# Substitutions in a minibinder against a Ferrovibrio STAS domain-containing protein

The target is a STAS domain-containing protein from Ferrovibrio.

Target sequence: MEPFTVTKTDDATQLGLVASMDLRAAEPLLHSLHEMMAQGGKVVIDASPVERLSTPCVQILLSAAQHMEQHGIPFVVKSPSDAFVSAFDDLGLFSFLMKWPVQT

Starting binder sequence: SNEEVKREIMELLEIVVSLLKDFGVEVDPETIYEEFLEENPIDEDEDGDEIIDKFVDFADDFQAPILKKKLAQ

This is the structural model for those sequences.
Amino acid sequence: MEPFTVTKTDDATQLGLVASMDLRAAEPLLHSLHEMMAQGGKVVIDASPVERLSTPCVQILLSAAQHMEQHGIPFVVKSPSDAFVSAFDDLGLFSFLMKWPVQT
Amino acid sequence: SNEEVKREIMELLEIVVSLLKDFGVEVDPETIYEEFLEENPIDEDEDGDEIIDKFVDFADDFQAPILKKKLAQ
Repeated sequence: MEPFTVTKTDDATQLGLVASMDLRAAEPLLHSLHEMMAQGGKVVIDASPVERLSTPCVQILLSAAQHMEQHGIPFVVKSPSDAFVSAFDDLGLFSFLMKWPVQT
Repeated sequence: SNEEVKREIMELLEIVVSLLKDFGVEVDPETIYEEFLEENPIDEDEDGDEIIDKFVDFADDFQAPILKKKLAQ
């Protein structure tokens, strides 16, 4: 069961995250990102609803961002919540997060 | 049942092991499971959902320092 919302626009696919992004969300997140990468085009992650972002989900997002950068696919995090930012900062990844294009 | 809870934990552990392996960290899932039980003894009265919640929190505490150390390299 896919808890995430996938919205397609003219030139992008948006993945809407959920409030609790813990270990249980990891496999669905991987699946959704793999499908989006297979589609090609810009990927937008809507991080506005996130209230908890656990280590496995941070790692998955980091790996996806690095993969897409290597293949020239735009990867954007939209409206990241305080919890989303804090999870990256707690792992020492704030500088990496700052390199991502961010929309509000 | 206890067997269903253990199966669910092992499925989550497979994800944890795979993610750590991507960062070049090899861990034995049985060792992690034994460590979880040592820190979180299961009461026969405990609800399966509560046990899974404890494991999810344990796994995050287990992964975070490892990932942080690897990223500092």

All structures and outcomes described here are computed predictions, and none has been verified by measurement.

## Leu20→Asp and Phe23→Thr

Do Leu20→Asp and Phe23→Thr disrupt the binder's association with the target?

Prediction: Yes, association is severely disrupted.

In the starting design, the first parent, Phe23 on helix 1 rests against target Gln59, which Leu20 only grazes. The variant has no reliable bound structure. Replacing two hydrophobic side chains with polar ones may unsettle the helix's packing, but their effects cannot be separated.

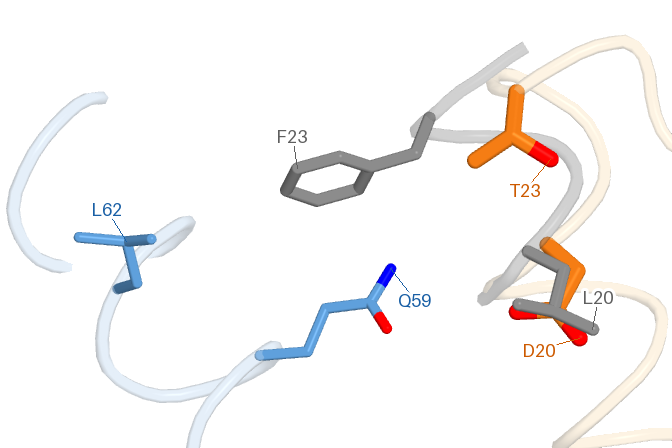
Leu20→Asp and Phe23→Thr near target Gln59 and Leu62, with old side chains gray, new ones orange and target residues blue. Dashes in these pictures mark polar contacts in a single prediction; the text goes by what most predictions agree on, which may be fewer bonds.

## Ile15→Trp and Asp60→Tyr

Does the variant with Ile15→Trp and Asp60→Tyr gain or lose affinity relative to the parent?

Prediction: It loses a great deal of affinity.

The parent's Asp60, on helix 3, lies against target Ser54 and hydrogen-bonds to both the backbone and side chain of Thr55. Binder Ile15 only brushes target Leu23, Ala26 and Glu27. The variant cannot be placed with confidence. Tyrosine probably cannot reproduce aspartate's bonds, and the bulky tryptophan may add crowding.

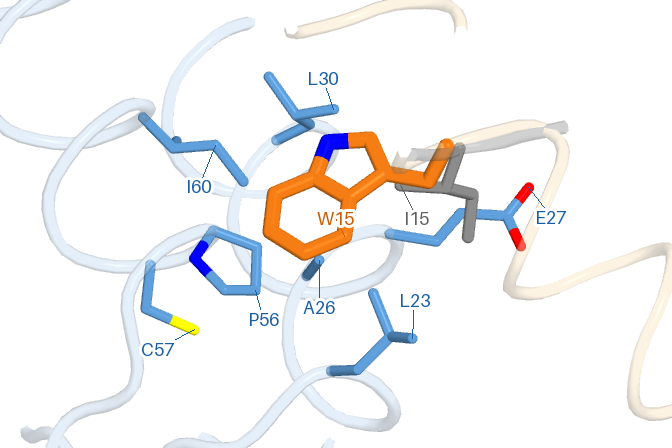
Ile15→Trp, with the variant laid onto the parent's pose, near target Leu23, Ala26 and Glu27.

## Asp60→Thr

Is Asp60→Thr a gain or a loss for binding?

Prediction: Seemingly a loss.

Threonine makes only glancing contact with target Ser54, Thr55 and Pro56, and the hydrogen bonds to Thr55 disappear. Polarity alone appears insufficient: a short hydroxyl side chain lacks the reach and paired oxygen acceptors of a carboxylate.

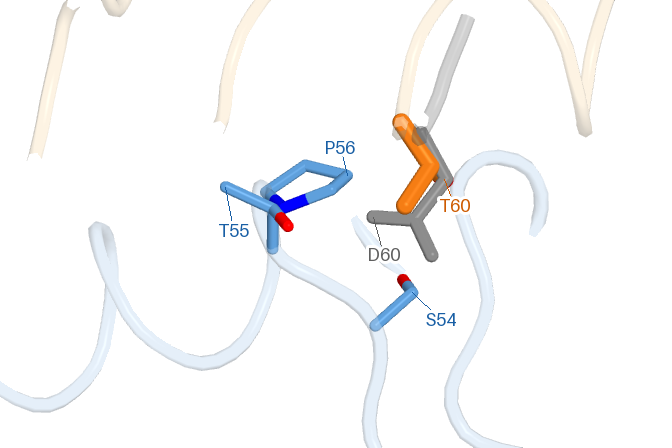
Asp60→Thr beside target Ser54, Thr55 and Pro56.

## Val56→Phe and Asp60→Glu

What impact do Val56→Phe and Asp60→Glu have on binding?

Prediction: Negative, most likely.

Glutamate preserves the hydrogen bonds to target Thr55, and phenylalanine covers target Asp22, Leu23 and Arg24 as valine does. However, binder Asp53 loses its salt bridge to target Arg24. One or both of the larger side chains may shift helix 3 enough to separate this charge pair.

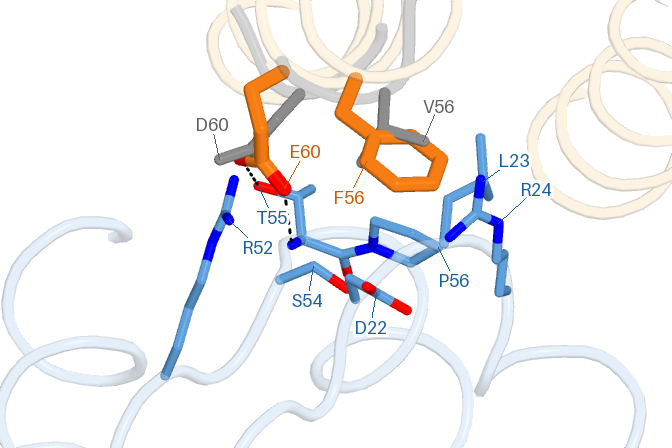
Val56→Phe and Asp60→Glu with target Asp22, Leu23, Arg24, Ser54 and Thr55.

## Asp60→Leu

What does Asp60→Leu do to affinity for the target?

Prediction: It lowers affinity sharply.

No dependable complex emerges. Leucine resembles aspartate in shape, but its side chain cannot accept hydrogen bonds from target Thr55. Because this substitution comes alone, it strongly suggests that the carboxylate helps anchor the binder.

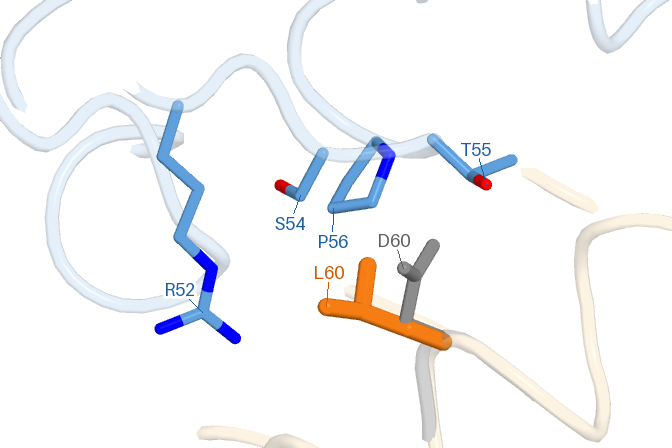
Asp60→Leu, with the variant laid onto the parent's pose, near target Arg52, Ser54, Thr55 and Pro56.

## Ile15→Thr and Ile52→Leu

Is the combination of Ile15→Thr and Ile52→Leu neutral for binding?

Prediction: No, it is beneficial.

Where isoleucine only skims the surface, binder Thr15 settles against target Glu27 and hydrogen-bonds to it. Binder position 52, on helix 3, hardly reaches target Arg24 with either side chain. Pairing a hydroxyl with the glutamate is the likelier source of the gain, although neither substitution is tested alone. Both pass into the new parent.

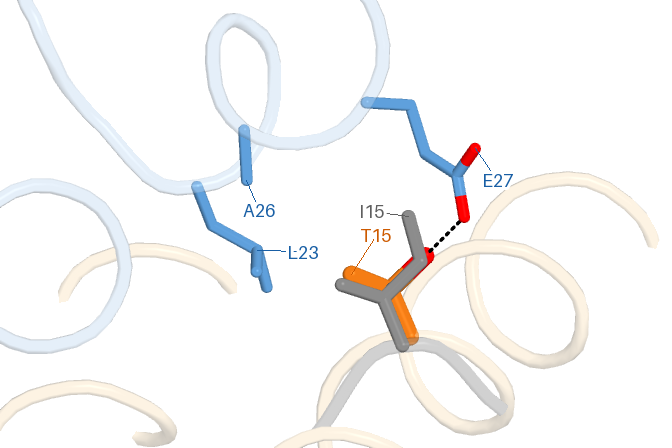
Ile15→Thr beside target Leu23, Ala26 and Glu27.

## Leu52→Tyr and Lys68→Phe

Do Leu52→Tyr and Lys68→Phe disrupt association with the target?

Prediction: Yes, association is badly disrupted.

In the parent, Lys68 on helix 3 leans on target Leu91, while Leu52 scarcely meets target Arg24. The variant's position on the target is uncertain, so its contacts offer no explanation. Either ring might fit poorly, or lysine's charge might matter near target Asp90.

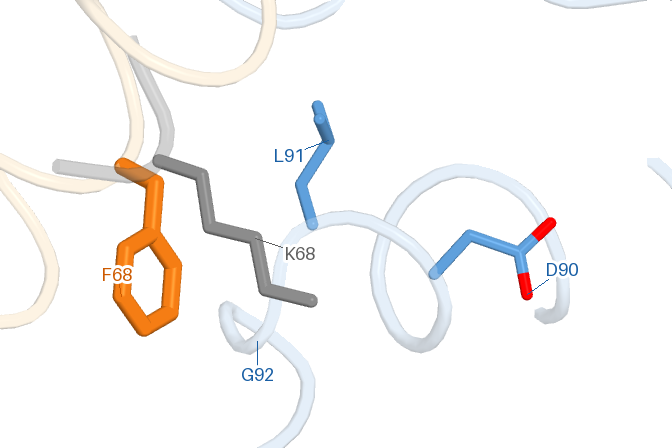
Lys68→Phe near target Asp90, Leu91 and Gly92.

## Leu19→Phe and Leu52→Lys

With Leu19→Phe and Leu52→Lys, does the binder gain or lose affinity?

Prediction: It loses affinity by a wide margin.

Leu19, on helix 1, nestles among target Pro56, Gln59 and Ile60, and its backbone hydrogen-bonds to Gln59. Phenylalanine keeps Pro56 and Ile60 and reaches target Ala26, but gives up Gln59. The ring may be too large to sit as leucine does. Binder Lys52 remains peripheral to target Arg24, though it could affect the binder's own packing.

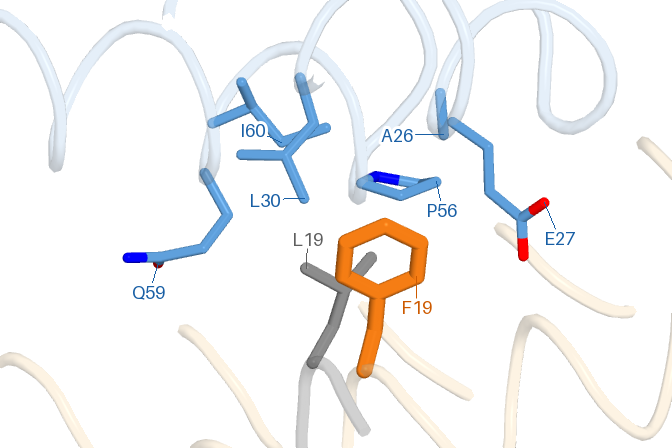
Leu19→Phe among target Ala26, Pro56, Gln59 and Ile60.

## Gln63→His and Leu67→Val

Do Gln63→His and Leu67→Val amount to a gain or a loss for binding?

Prediction: Seemingly a gain.

Both helix 3 positions touch target Thr55 before and after. His63 additionally meets target Pro56 and hydrogen-bonds to Gln59, while binder Ala64 comes into contact with target Thr55. Histidine offers a flat packing face with polar nitrogens, and the smaller valine may let the helix sit closer. Either could contribute, and both are carried forward.

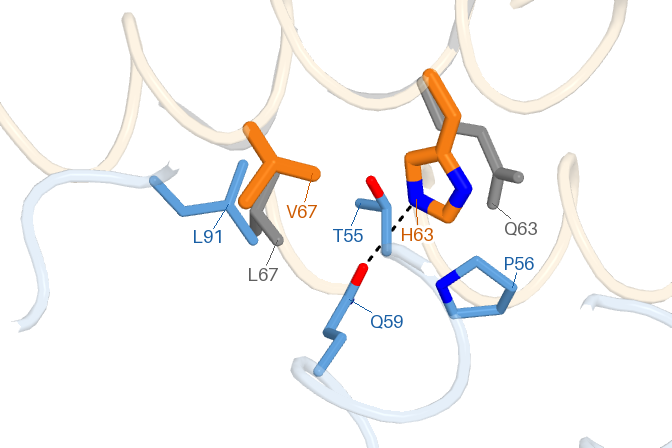
Gln63→His and Leu67→Val with target Thr55, Pro56, Gln59 and Leu91.

## Leu12→Met

How is the impact of Leu12→Met on binding best described?

Prediction: Negative, most likely.

At this helix 1 position, methionine contacts target Leu23 and Arg24 just as leucine does, but binder Thr15 loses its hydrogen bond to target Glu27. The longer, more flexible side chain may alter how the helix sits, with consequences a turn away.

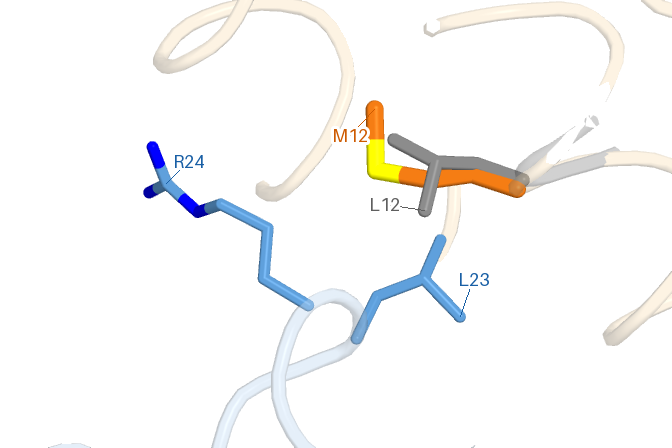
Leu12→Met against target Leu23 and Arg24.

## Leu19→His and Asp60→Pro

What do Leu19→His and Asp60→Pro do to affinity?

Prediction: They lower it greatly.

The binder docks differently. His19 leaves target Pro56 and Gln59 for Leu30 and His34, making a backbone hydrogen bond to the latter. Binder Pro60 lies against target Leu23 and Pro56, without aspartate's bonds to Thr55. Two anchors are probably lost together, and proline may also distort helix 3.

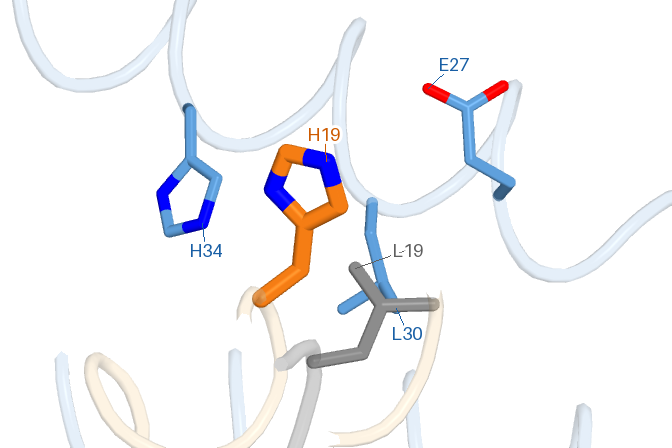
Leu19→His, with the parent laid onto the new pose, near target Glu27, Leu30 and His34.

## Leu19→Val

Is Leu19→Val a neutral change as far as binding goes?

Prediction: No, it is highly detrimental.

Valine touches target Gln59 and Ile60 but loses Pro56 and the backbone hydrogen bond to Gln59. Binder Thr15 no longer bonds to target Glu27, and binder Phe23 parts from target Gln59, although binder Val67 now meets it. Hydrophobicity alone seems inadequate here: valine is shorter than leucine and less suited to a helix.

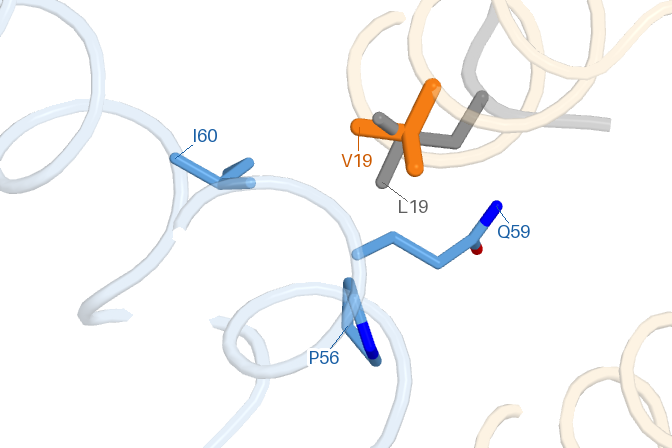
Leu19→Val beside target Pro56, Gln59 and Ile60.

## Leu19→Phe and Val56→Ala

Is association with the target disrupted by Leu19→Phe and Val56→Ala?

Prediction: Yes, it is strongly disrupted.

Phe19 contacts target Pro56, Gln59 and Ile60, but without leucine's backbone hydrogen bond. Binder Ala56 retains target Asp22 and loses Leu23 and Arg24. Binder Asp53 also approaches the like charge of target Asp22, and binder Ala64 leaves target Thr55. New contacts from binder Phe55 and Lys68 to target Leu23 and Asp90, respectively, apparently fail to compensate. The cause may be too much bulk at one site, too little at the other, or both.

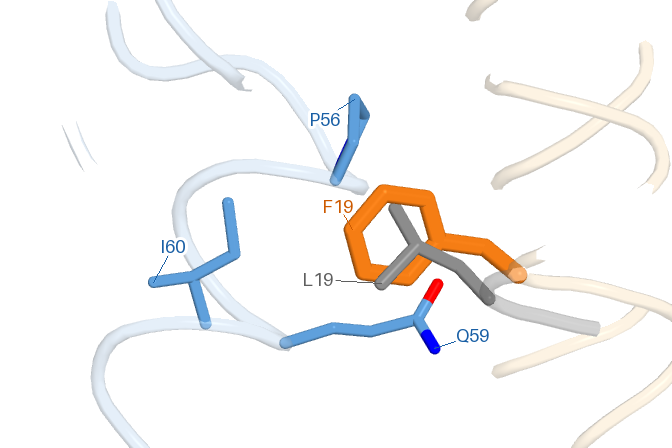
Leu19→Phe against target Pro56, Gln59 and Ile60.

## Phe23→Met and Ala59→Gln

Compared with the parent, does the variant with Phe23→Met and Ala59→Gln gain or lose affinity?

Prediction: Neither; affinity is roughly conserved.

Met23 maintains the contact with target Gln59. On helix 3, the binder's own new Gln59 reaches target Leu23 and Pro56, whereas alanine only grazes Leu23. Binder Phe55, Asp60 and Ala72 gain packing against target Leu23, Thr55 and Gly92, respectively, while binder Leu71 leaves target Leu93. The added contacts bring no clear predicted benefit, and the parent is retained.

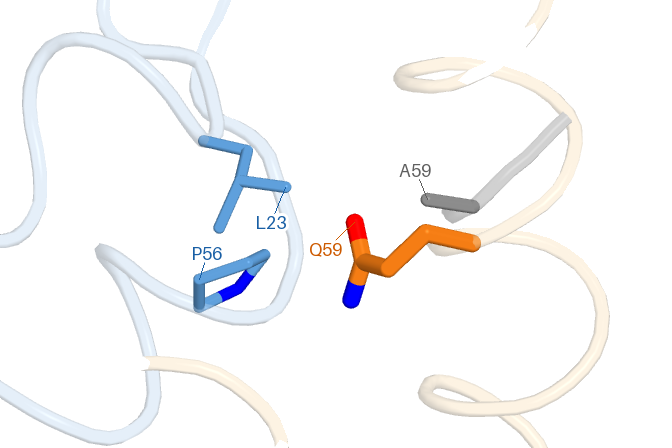
Ala59→Gln beside target Leu23 and Pro56.

## Phe23→Ile

Should Phe23→Ile count as a gain or a loss for binding?

Prediction: A gain, it seems.

Isoleucine makes less contact with target Gln59 than phenylalanine does. On helix 3, Ala72 gains contact with target Gly92, while binder Lys68 loses a hydrogen bond to the backbone of target Asp90 and binder Leu71 leaves target Leu93. These contacts do not readily explain the result; isoleucine may fit better within the binder itself. This variant becomes the parent.

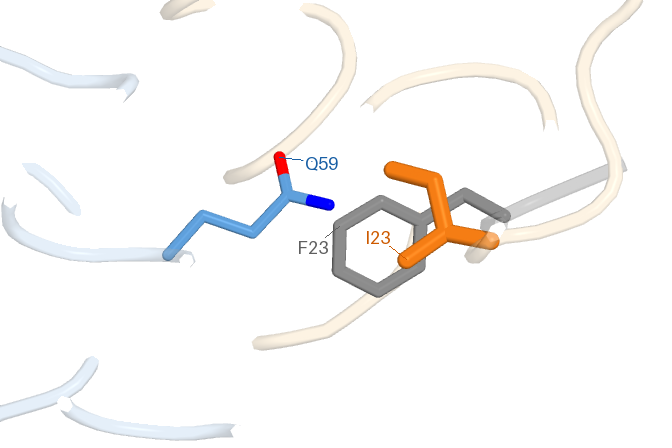
Phe23→Ile near target Gln59.

## Leu19→Ala

What is the impact of Leu19→Ala on binding?

Prediction: Strongly negative, most likely.

Alanine keeps its contact and backbone hydrogen bond with target Gln59 but falls short of Pro56 and Ile60. Binder Thr15 and Ala64 also detach from target Glu27 and Thr55, while binder Phe55 and Val67 pick up target Leu23 and Gln59. Since the backbone bond survives, leucine's side-chain packing appears important in its own right.

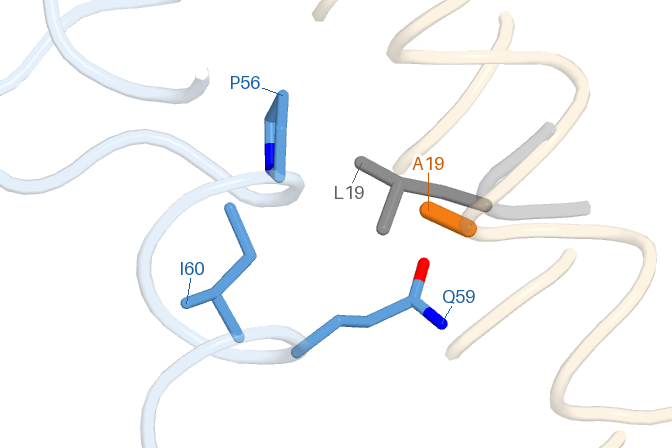
Leu19→Ala with target Pro56, Gln59 and Ile60.

## Leu12→Ile

What does Leu12→Ile do to affinity for the target?

Prediction: It lowers affinity.

Isoleucine holds on to target Leu23 but loses Arg24, and binder Thr15 no longer packs against target Glu27. As with methionine, a change at position 12 disturbs Thr15, suggesting that leucine's particular shape helps seat this stretch of helix 1.

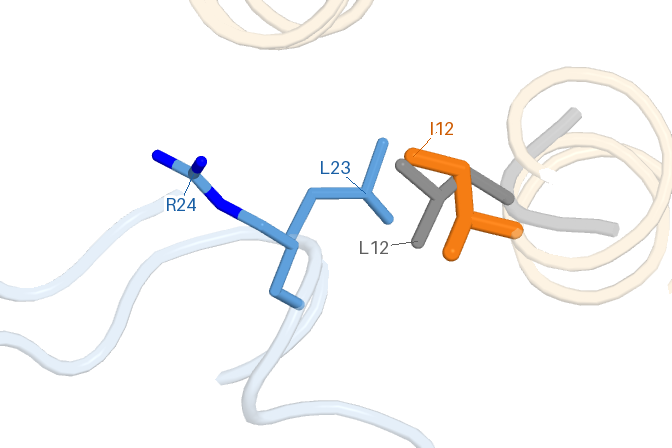
Leu12→Ile beside target Leu23 and Arg24.

## The resulting design

The best design carries Ile15→Thr, Phe23→Ile, Ile52→Leu, Gln63→His and Leu67→Val. It is predicted to bind far better than the starting design, with a confidently modelled interface.

Final binder sequence: SNEEVKREIMELLETVVSLLKDIGVEVDPETIYEEFLEENPIDEDEDGDEILDKFVDFADDFHAPIVKKKLAQ

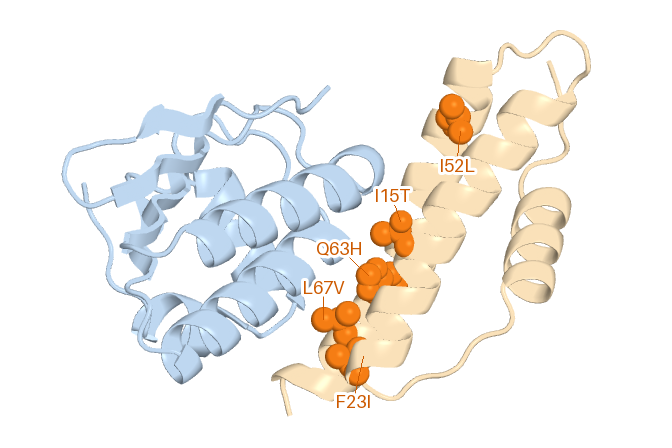
The whole final complex, with the target pale blue, the binder pale orange and side chains that differ from the start as orange spheres.

## What this target wants from a binder

The predictions favor two main anchors. One is leucine at binder position 19, fitted against target Pro56, Gln59 and Ile60. The other is aspartate at position 60, hydrogen-bonded to target Thr55. Every variant that alters either fares worse, although glutamate preserves the Thr55 bonds and is never tested alone.

Around target Leu23, the predictions favor medium-sized aliphatic side chains, supplied by binder Leu12, Val56 and the untested Val16. They also favor polar partners for target Glu27 and Gln59, supplied by binder Thr15 and His63, each introduced alongside another substitution. Binder Ala64 and Val67 pack against target Thr55, and isoleucine is preferred to phenylalanine at binder position 23. Binder Asp53 and Asp57 form modelled salt bridges with target Arg24 and Arg52, though neither is varied.

The predictions argue against shrinking the binder's Leu19, removing its carboxylate at 60, or exchanging Leu12 even for a close relative. New aromatic bulk at binder positions 15, 19, 52, 56 or 68, and polar replacements at 20 and 23, also look unfavorable, though that evidence comes only from paired substitutions.